Antibody Fv variants against a bacterial phage-related protein

The surface that this antibody Fv covered on its target, a phage-related protein from bacteria, was mostly helical, with loops and a little strand at its margins. Charged and polar side chains lay among small nonpolar patches.

Target sequence: MKKFAFINDAAEREYKELPKEIQQDFGVSLKAIQENKKPFLHITPLKSIGVGVIELKINGSPAFRCVYIAKFMNTVIVLHSFKKTTNQVDKQAMKTLTQRYKELQVEISKIKKNN

Starting heavy chain (HC) and light chain (LC): VH: EVQLVESGGGLVQPGGSLRLSCAASGFTLDFSLMNWVRQAPGKGLEWVGEIMIGIGYDTTHYAESVKGRFTISRDDSKNSLYLQMNSLKTEDTAVYYCARFGHNYDSDGGRRDGTAPWGQGTTVTVSS VL: DIVMTQTPLSLSVTPGQPASISCKSSQSFLNSYAKRYLNWVLQKPGQSPQRLIYEVSNRDSGVPDRFSGSGSGTDFTLKISRVEAEDVGVYYCMQGIKPSTFGQGTKLEIK

A model of the two together, with the target as the first chain:
């Protein structure tokens, strides 16, 4: 079973601020991914951010997103969670994801050099 | 067969402590919104507290009447929930229930929202 | 805290007649996720509570179709189209938004 982590404290805070049922629904799919099973929620690859970056989707009014990557360190890593309200929010989410993907790549480089 | 079974109730003096247990079967506590609810004799239902079991964390909240005195915890190896009750008062005399609120998930991750188990209750009596 | 106020607190009904129980919340449920936490619970005499209705209007498994829930905003209603003897007990509305709170209960009796 893969490990689980948030990329940083901000990503953890964002997730925990989601409504309780939204945290449950994302959590069930993230657990399935830890077990190398298909998530129950709809997904979308975010190739513009990075290979293997995937968005879990909960649709509705409002809609929610949880973006993860599970390709590194035998770990499911949550990069960003957010409520989807406007196109402006989507632009900010993409900026946050780009930054956090860079942070992850830096951490992966450190691990490879130290091995 | 989804089931919750409470235990650990009894007679205790004011200022004493008790620990209630809630054993879950037919589902795992993972991702559950578990609750303790009490009912004083002849009274209505009163929410005591919750534990939200998330991925990699738990979050707890309590009613103001019990905050600082009661603590909810869990043990994954026993698929069990606990209510630690300290500094008990006569006003804490009640039947204590555990219940799952929110979405219900079966063992294969499917949602079964039409089922919400409550336990049978365990009686706590706080008197001199 | 969200206060849930039920009316009536006691209801005496002839078998076969309809019954209606009102629940008002001190805060409006303005989005679909607040509705996910609005439930109706029945406690029959000598039994533990059981959920009847979840998310305002969905019947739990095994609940007869004579029970229906409705409402929005601050006003919610549980209706029983034809009361039967087995329906006796205390009915609670509840909300699961922090902190969870119950209404005072409505005692349903036959006669």
């Amino acid at each position: 079973m893969k490990k689980f982590a948030f990329i940083n404290d901000a990503a953890e805070r964002e997730y925990k601020e989601l409504p309780k049922e939204i945290q449950q629904d994302f959590g069930v799919s993230l657990k399935a991914i830890q077990e190398n099973k298909k998530p129950f929620l709809h997904i979308t690859p975010l190739k513009s951010i990075g290979v293997g970056v995937i968005e879990l989707k909960i649709n509705g009014s409002p809609a929610f997103r949880c973006v993860y990557i599970a390709k590194f360190m035998n770990t499911v890593i949550v990069l960003h969670s957010f409520k989807k309200t406007t196109n402006q929010v989507d632009k900010q989410a993409m900026k946050t994801l780009t930054q956090r993907y860079k942070e992850l790549q830096v951490e992966i480089s450190k691990i490879k050099k130290n091995n | 067969e989804v089931q919750l079974v409470e235990s650990g109730g009894g007679l205790v003096q004011p200022g004493g402590s008790l620990r209630l247990s809630c054993a879950a079967s037919g589902f795992t506590l993972d991702f559950s919104l578990m609750n303790w609810v009490r009912q004083a004799p002849g009274k209505g239902l009163e929410w005591v507290g919750e534990i939200m079991i998330g991925i990699g964390y738990d979050t707890t909240h309590y009613a103001e009447s019990v905050k600082g005195r009661f603590t909810i915890s869990r043990d994954d190896s026993k698929n069990s929930l606990y209510l630690q009750m300290n500094s008990l008062k006569t006003e804490d005399t009640a039947v204590y229930y555990c219940a799952r609120f929110g979405h219900n998930y079966d063992s294969d991750g499917g949602r079964r929202d039409g089922t919400a188990p409550w336990g049978q209750g365990t009686t706590v009596t706080v008197s001199s | 805290d969200i206060v849930m106020t039920q009316t009536p607190l006691s209801l005496s009904v002839t078998p076969g007649q309809p019954a209606s129980i009102s629940c008002k919340s001190s805060q409006s449920f303005l989005n679909s996720y607040a509705k996910r936490y609005l439930n109706w619970v029945l406690q029959k005499p000598g039994q533990s509570p059981q959920r009847l209705i979840y998310e305002v209007s969905n019947r739990d498994s095994g609940v007869p179709d004579r029970f229906s829930g409705s409402g929005s905003g601050t006003d919610f209603t549980l209706k029983i189209s034809r009361v039967e003897a087995e329906d006796v007990g205390v009915y609670y509305c509840m909300q699961g938004i922090k902190p969870s709170t119950f209404g005072q209960g409505t005692k349903l009796e036959i006669k």

Numbering is sequential along each chain, and residues without an HC or LC label belong to the target. All structures and shifts in binding came from calculation, and none was checked by experiment.

Variant 1. HC Glu50Arg reversed the charge of a CDR-H2 residue that formed a salt bridge with Lys20. Computed binding fell sharply from that of the starting design, and the Fv could not be placed reliably. The edit probably exchanged an attraction for a repulsion between two positive side chains.

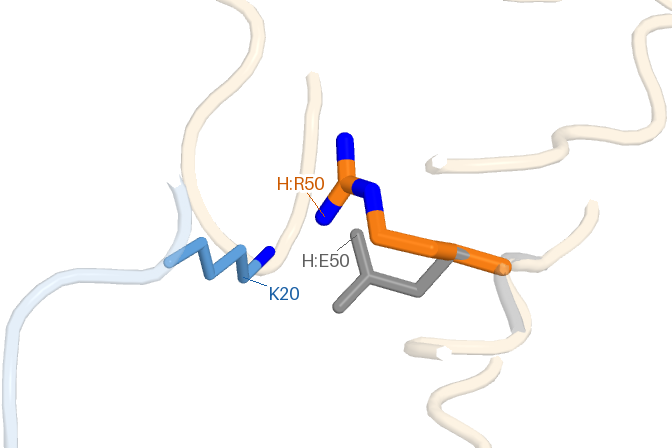
HC Glu50Arg overlaid on the earlier pose beside Lys20, with the old side chain gray, the new one orange and target residues blue. These views use one predicted model apiece and draw its polar contacts as dashes; the text follows the consensus of the predictions, so the two can differ.

Variant 2. HC Tyr57Met replaced a CDR-H2 ring that lay against Tyr15 and Lys16 and hydrogen-bonded to Gln23. The calculation disfavored it. Methionine kept both packing partners and reached Phe6, but the hydrogen bond disappeared, and HC Ile55 lost touch with Tyr15 and Gly27. The tyrosine may both supply a polar contact and steady its loop.

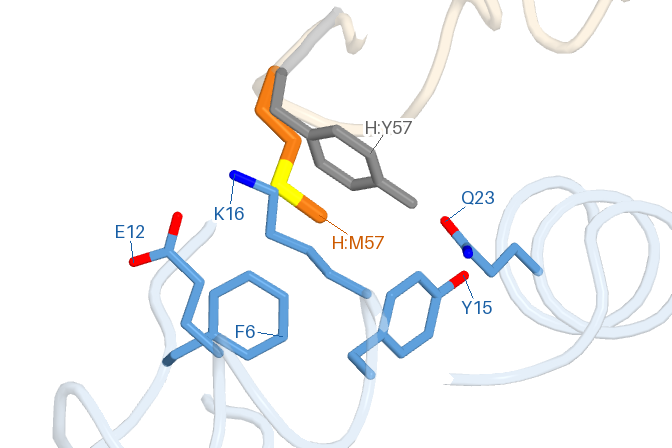
HC Tyr57Met with Phe6, Tyr15, Lys16 and Gln23.

Variant 3. HC Glu50Val put a small nonpolar residue in place of the acidic partner of Lys20. This was predicted to impair binding severely, and no dependable model of the complex emerged. Since valine carries no charge, losing the salt bridge appeared costly even without added repulsion.

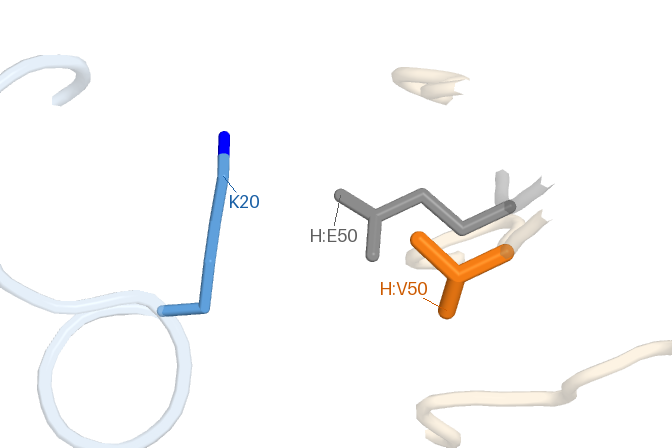
HC Glu50Val beside Lys20.

Variant 4. HC Met52Arg changed a CDR-H2 side chain that rested on Gln23 and Gln24. Computed binding went down, leaving the starting design as the running best. The binding orientation was uncertain, so it is only a guess that a long, positive side chain fitted poorly near Lys20.

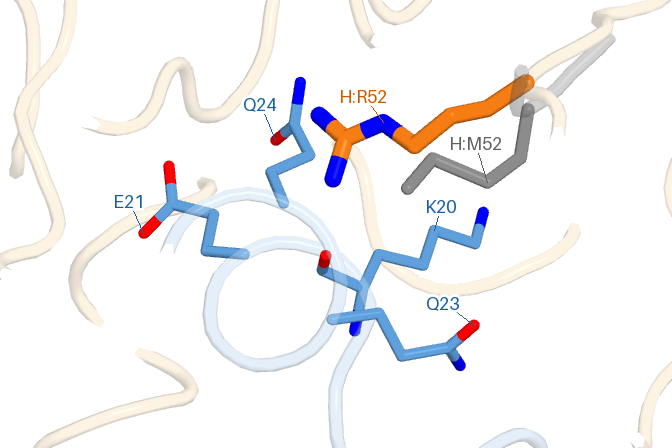
HC Met52Arg overlaid on the earlier pose, with Lys20, Glu21, Gln23 and Gln24.

Variant 5. HC Leu33Ile shifted the branch point of a CDR-H1 residue in contact with Lys20. The calculation favored the edit, and this variant became the running best. Isoleucine retained Lys20 and also met Gln24, suggesting that the same nonpolar volume fitted the helix better in this shape.

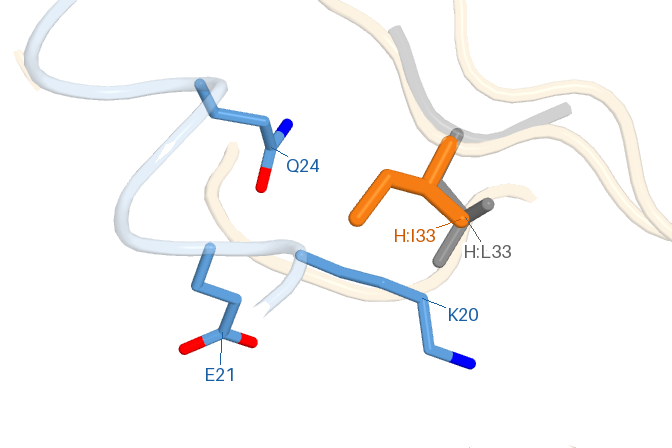
HC Leu33Ile with Lys20, Glu21 and Gln24.

Variant 6. HC Gly109Trp added a large ring system in CDR-H3, where glycine had only grazed Val28 and Phe40. Computed binding went up, and the edit was carried forward with HC Leu33Ile. Tryptophan lay across Val28, Lys31 and Ala32 and hydrogen-bonded to Glu35, while HC Tyr105 gained a bond to the Asp25 backbone and HC Arg111 met Phe40. Covering more of the helix apparently outweighed the loss of LC contacts with Pro62 and of the salt bridge from LC Arg36 to Asp25.

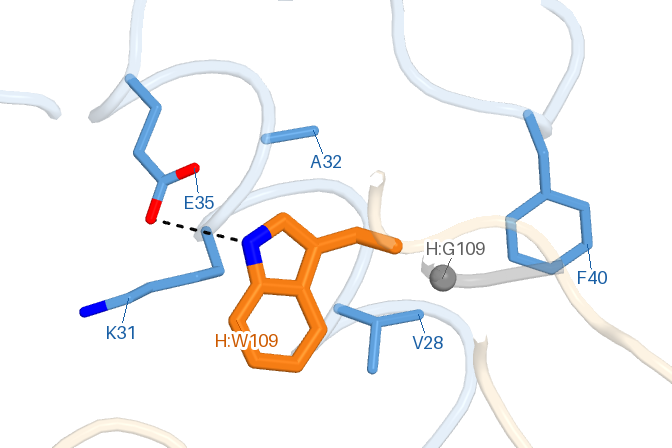
HC Gly109Trp with Val28, Lys31, Ala32, Glu35 and Phe40.

Variant 7. HC Ile55Phe enlarged a CDR-H2 residue nestled among Phe4, Tyr15, Gly27 and Leu30. It was strongly disfavored by the calculation, which found no trustworthy arrangement of the complex. This nonpolar hollow probably had too little room for a rigid aromatic ring.

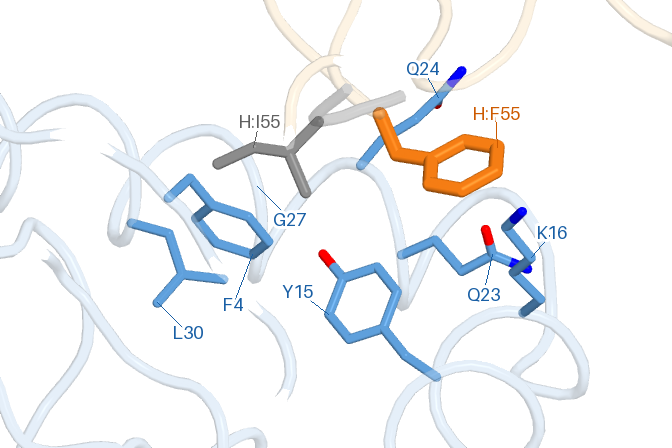
HC Ile55Phe with Phe4, Tyr15, Gly27 and Leu30.

Variant 8. LC Tyr33Phe removed the hydroxyl from a CDR-L1 ring that touched Pro19. Computed binding was essentially unchanged, and the running best kept its tyrosine. Phenylalanine contacted Pro19, Ile22 and Phe64, while HC His103 switched its hydrogen bond from Glu21 to Asp25. The hydroxyl seemed to matter little on this hydrophobic patch.

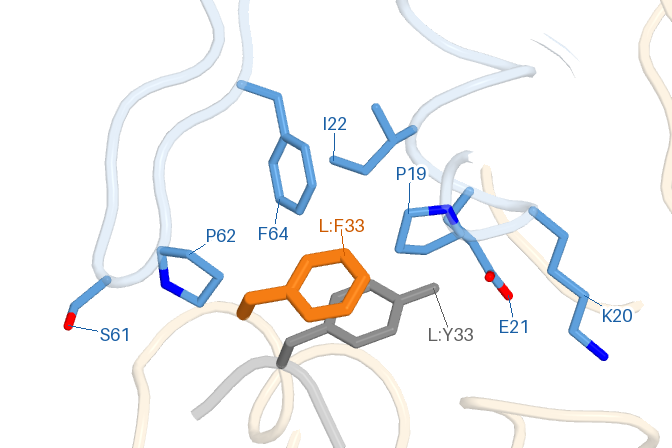
LC Tyr33Phe with Pro19, Ile22, Pro62 and Phe64.

Variant 9. HC Trp109His shrank the ring that covered Val28, Lys31 and Ala32 and bonded to Glu35. The edit was predicted to impair binding. Histidine merely brushed Phe40, and HC Arg111 lost its salt bridge with Asp25. Like glycine, histidine was presumably too small to span this stretch of helix.

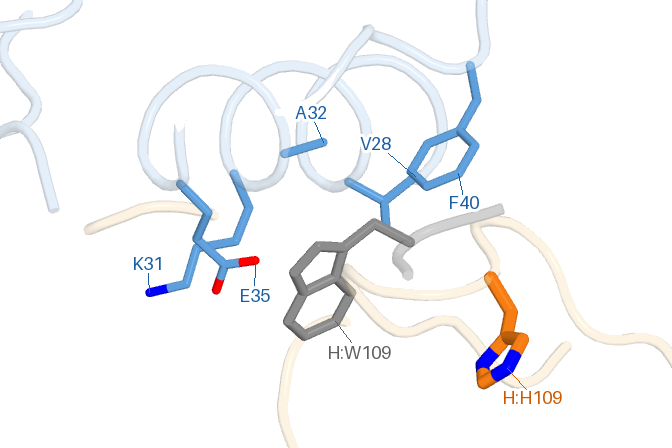
HC Trp109His with Val28, Lys31, Ala32, Glu35 and Phe40.

Variant 10. HC Asp108Trp replaced a CDR-H3 carboxylate that formed a salt bridge with Lys37. Computed binding dropped steeply. The new ring leaned on Lys37 without pairing its charge, and neighboring HC Trp109 lost contact with Val28 and Lys31. The added bulk may have disturbed the loop, compounding the loss of the salt bridge.

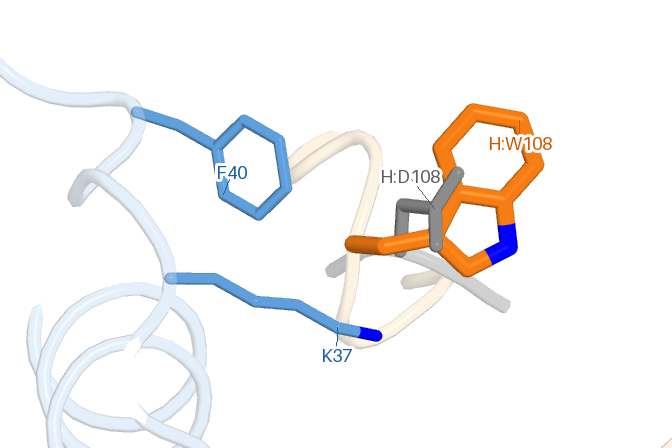
HC Asp108Trp with Lys37 and Phe40.

Variant 11. HC Met52Leu introduced a branched side chain where methionine, in the running best, touched Lys20 and Gln23. It was predicted to improve binding and was kept. Leucine had the same two partners, so its own contacts did not explain the gain. Elsewhere, HC Tyr105 reached Phe40 and LC Tyr33 regained Pro62, although LC Tyr37 stopped packing against Lys20. A less flexible nonpolar residue may have seated the Fv better.

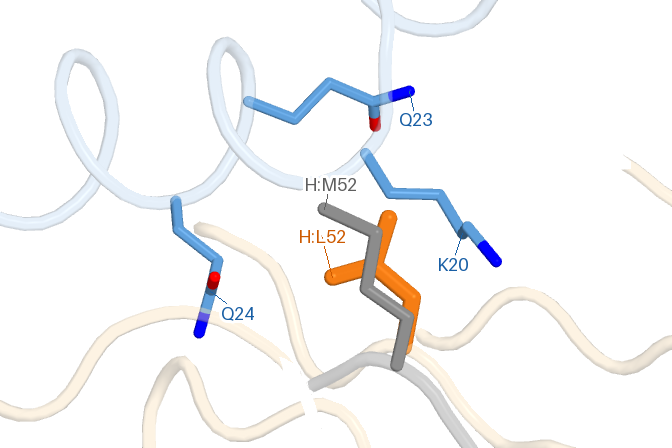
HC Met52Leu with Lys20, Gln23 and Gln24.

Variant 12. HC Glu50Val was made in the updated running best, where the glutamate still paired with Lys20. The calculation heavily disfavored it and could not settle on a bound structure. The edits accumulated elsewhere evidently did not make up for this salt bridge.

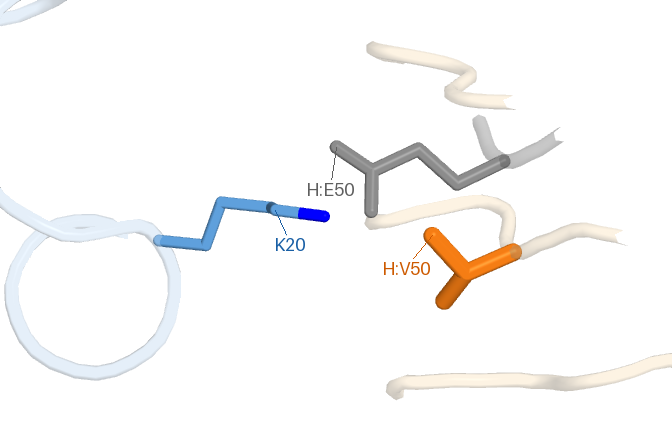
HC Glu50Val and the target's Lys20.

Variant 13. LC Tyr33Ser removed the ring that by then contacted Pro19, Pro62 and Phe64. A large fall in computed binding followed, with no reliable placement of the Fv. Because phenylalanine had been tolerated here, the likely cause was the loss of ring packing, which a small polar residue could not supply.

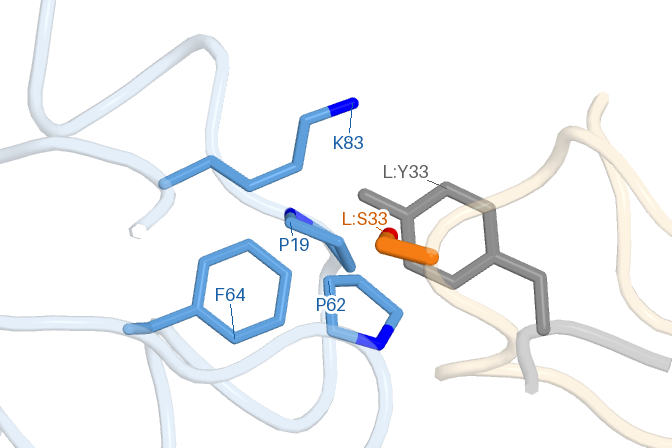
LC Tyr33Ser overlaid on the earlier pose, with Pro19, Pro62 and Phe64.

Variant 14. HC Gly102His added a side chain at a CDR-H3 position in glancing contact with Glu21 and Gln24. Computed binding declined, and the glycine stayed. Histidine only skimmed Lys20, Glu21 and Gln24, while HC His103 lost its packing against Glu21 and HC Tyr105 lost Phe40 and its bond to the Asp25 backbone. Glycine perhaps allowed the loop shape that positioned those neighbors.

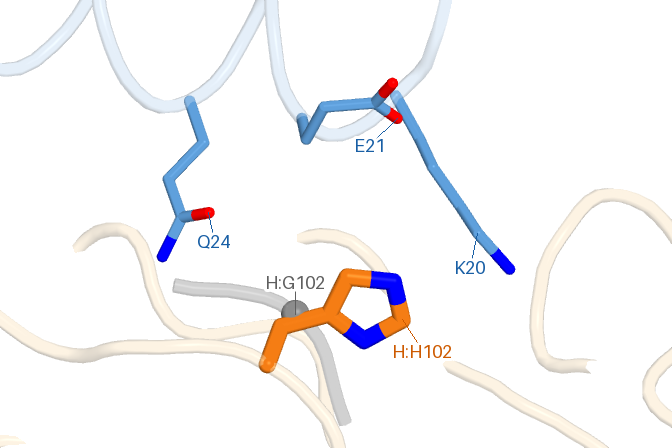
HC Gly102His with Lys20, Glu21 and Gln24.

The best design overall was variant 11, which combined HC Leu33Ile, HC Met52Leu and HC Gly109Trp. Its computed binding was far above that of the start, and its interface was modelled with confidence.

Final sequences: VH: EVQLVESGGGLVQPGGSLRLSCAASGFTLDFSIMNWVRQAPGKGLEWVGEILIGIGYDTTHYAESVKGRFTISRDDSKNSLYLQMNSLKTEDTAVYYCARFGHNYDSDWGRRDGTAPWGQGTTVTVSS VL: DIVMTQTPLSLSVTPGQPASISCKSSQSFLNSYAKRYLNWVLQKPGQSPQRLIYEVSNRDSGVPDRFSGSGSGTDFTLKISRVEAEDVGVYYCMQGIKPSTFGQGTKLEIK

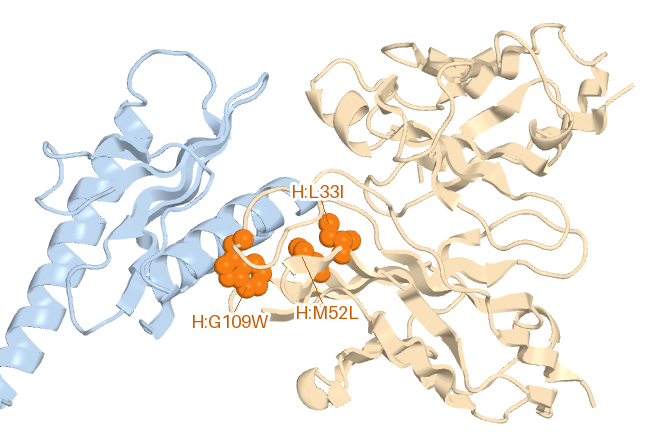
The whole final complex, with the target pale blue, the binder pale orange and the side chains of HC Ile33, HC Leu52 and HC Trp109 as orange spheres.

Taken together, the predictions favored a binder that paired Lys20 with an acid at HC position 50 and flanked it with branched nonpolar residues, HC Ile33 and HC Leu52. They preferred compact HC Ile55 near Phe4 and Leu30, and large rings able to both pack and hydrogen-bond at HC Tyr57 and HC Trp109. At LC position 33, either tyrosine or phenylalanine suited the patch around Pro19. HC His103, HC Tyr105 and HC Arg111 converged on Asp25 in the final model, though none was tested by an edit. The predictions argued against removing the acid at HC position 50, placing arginine at HC position 52, adding bulk at HC positions 55, 102 or 108, and giving up the rings at HC positions 57 and 109 or LC position 33.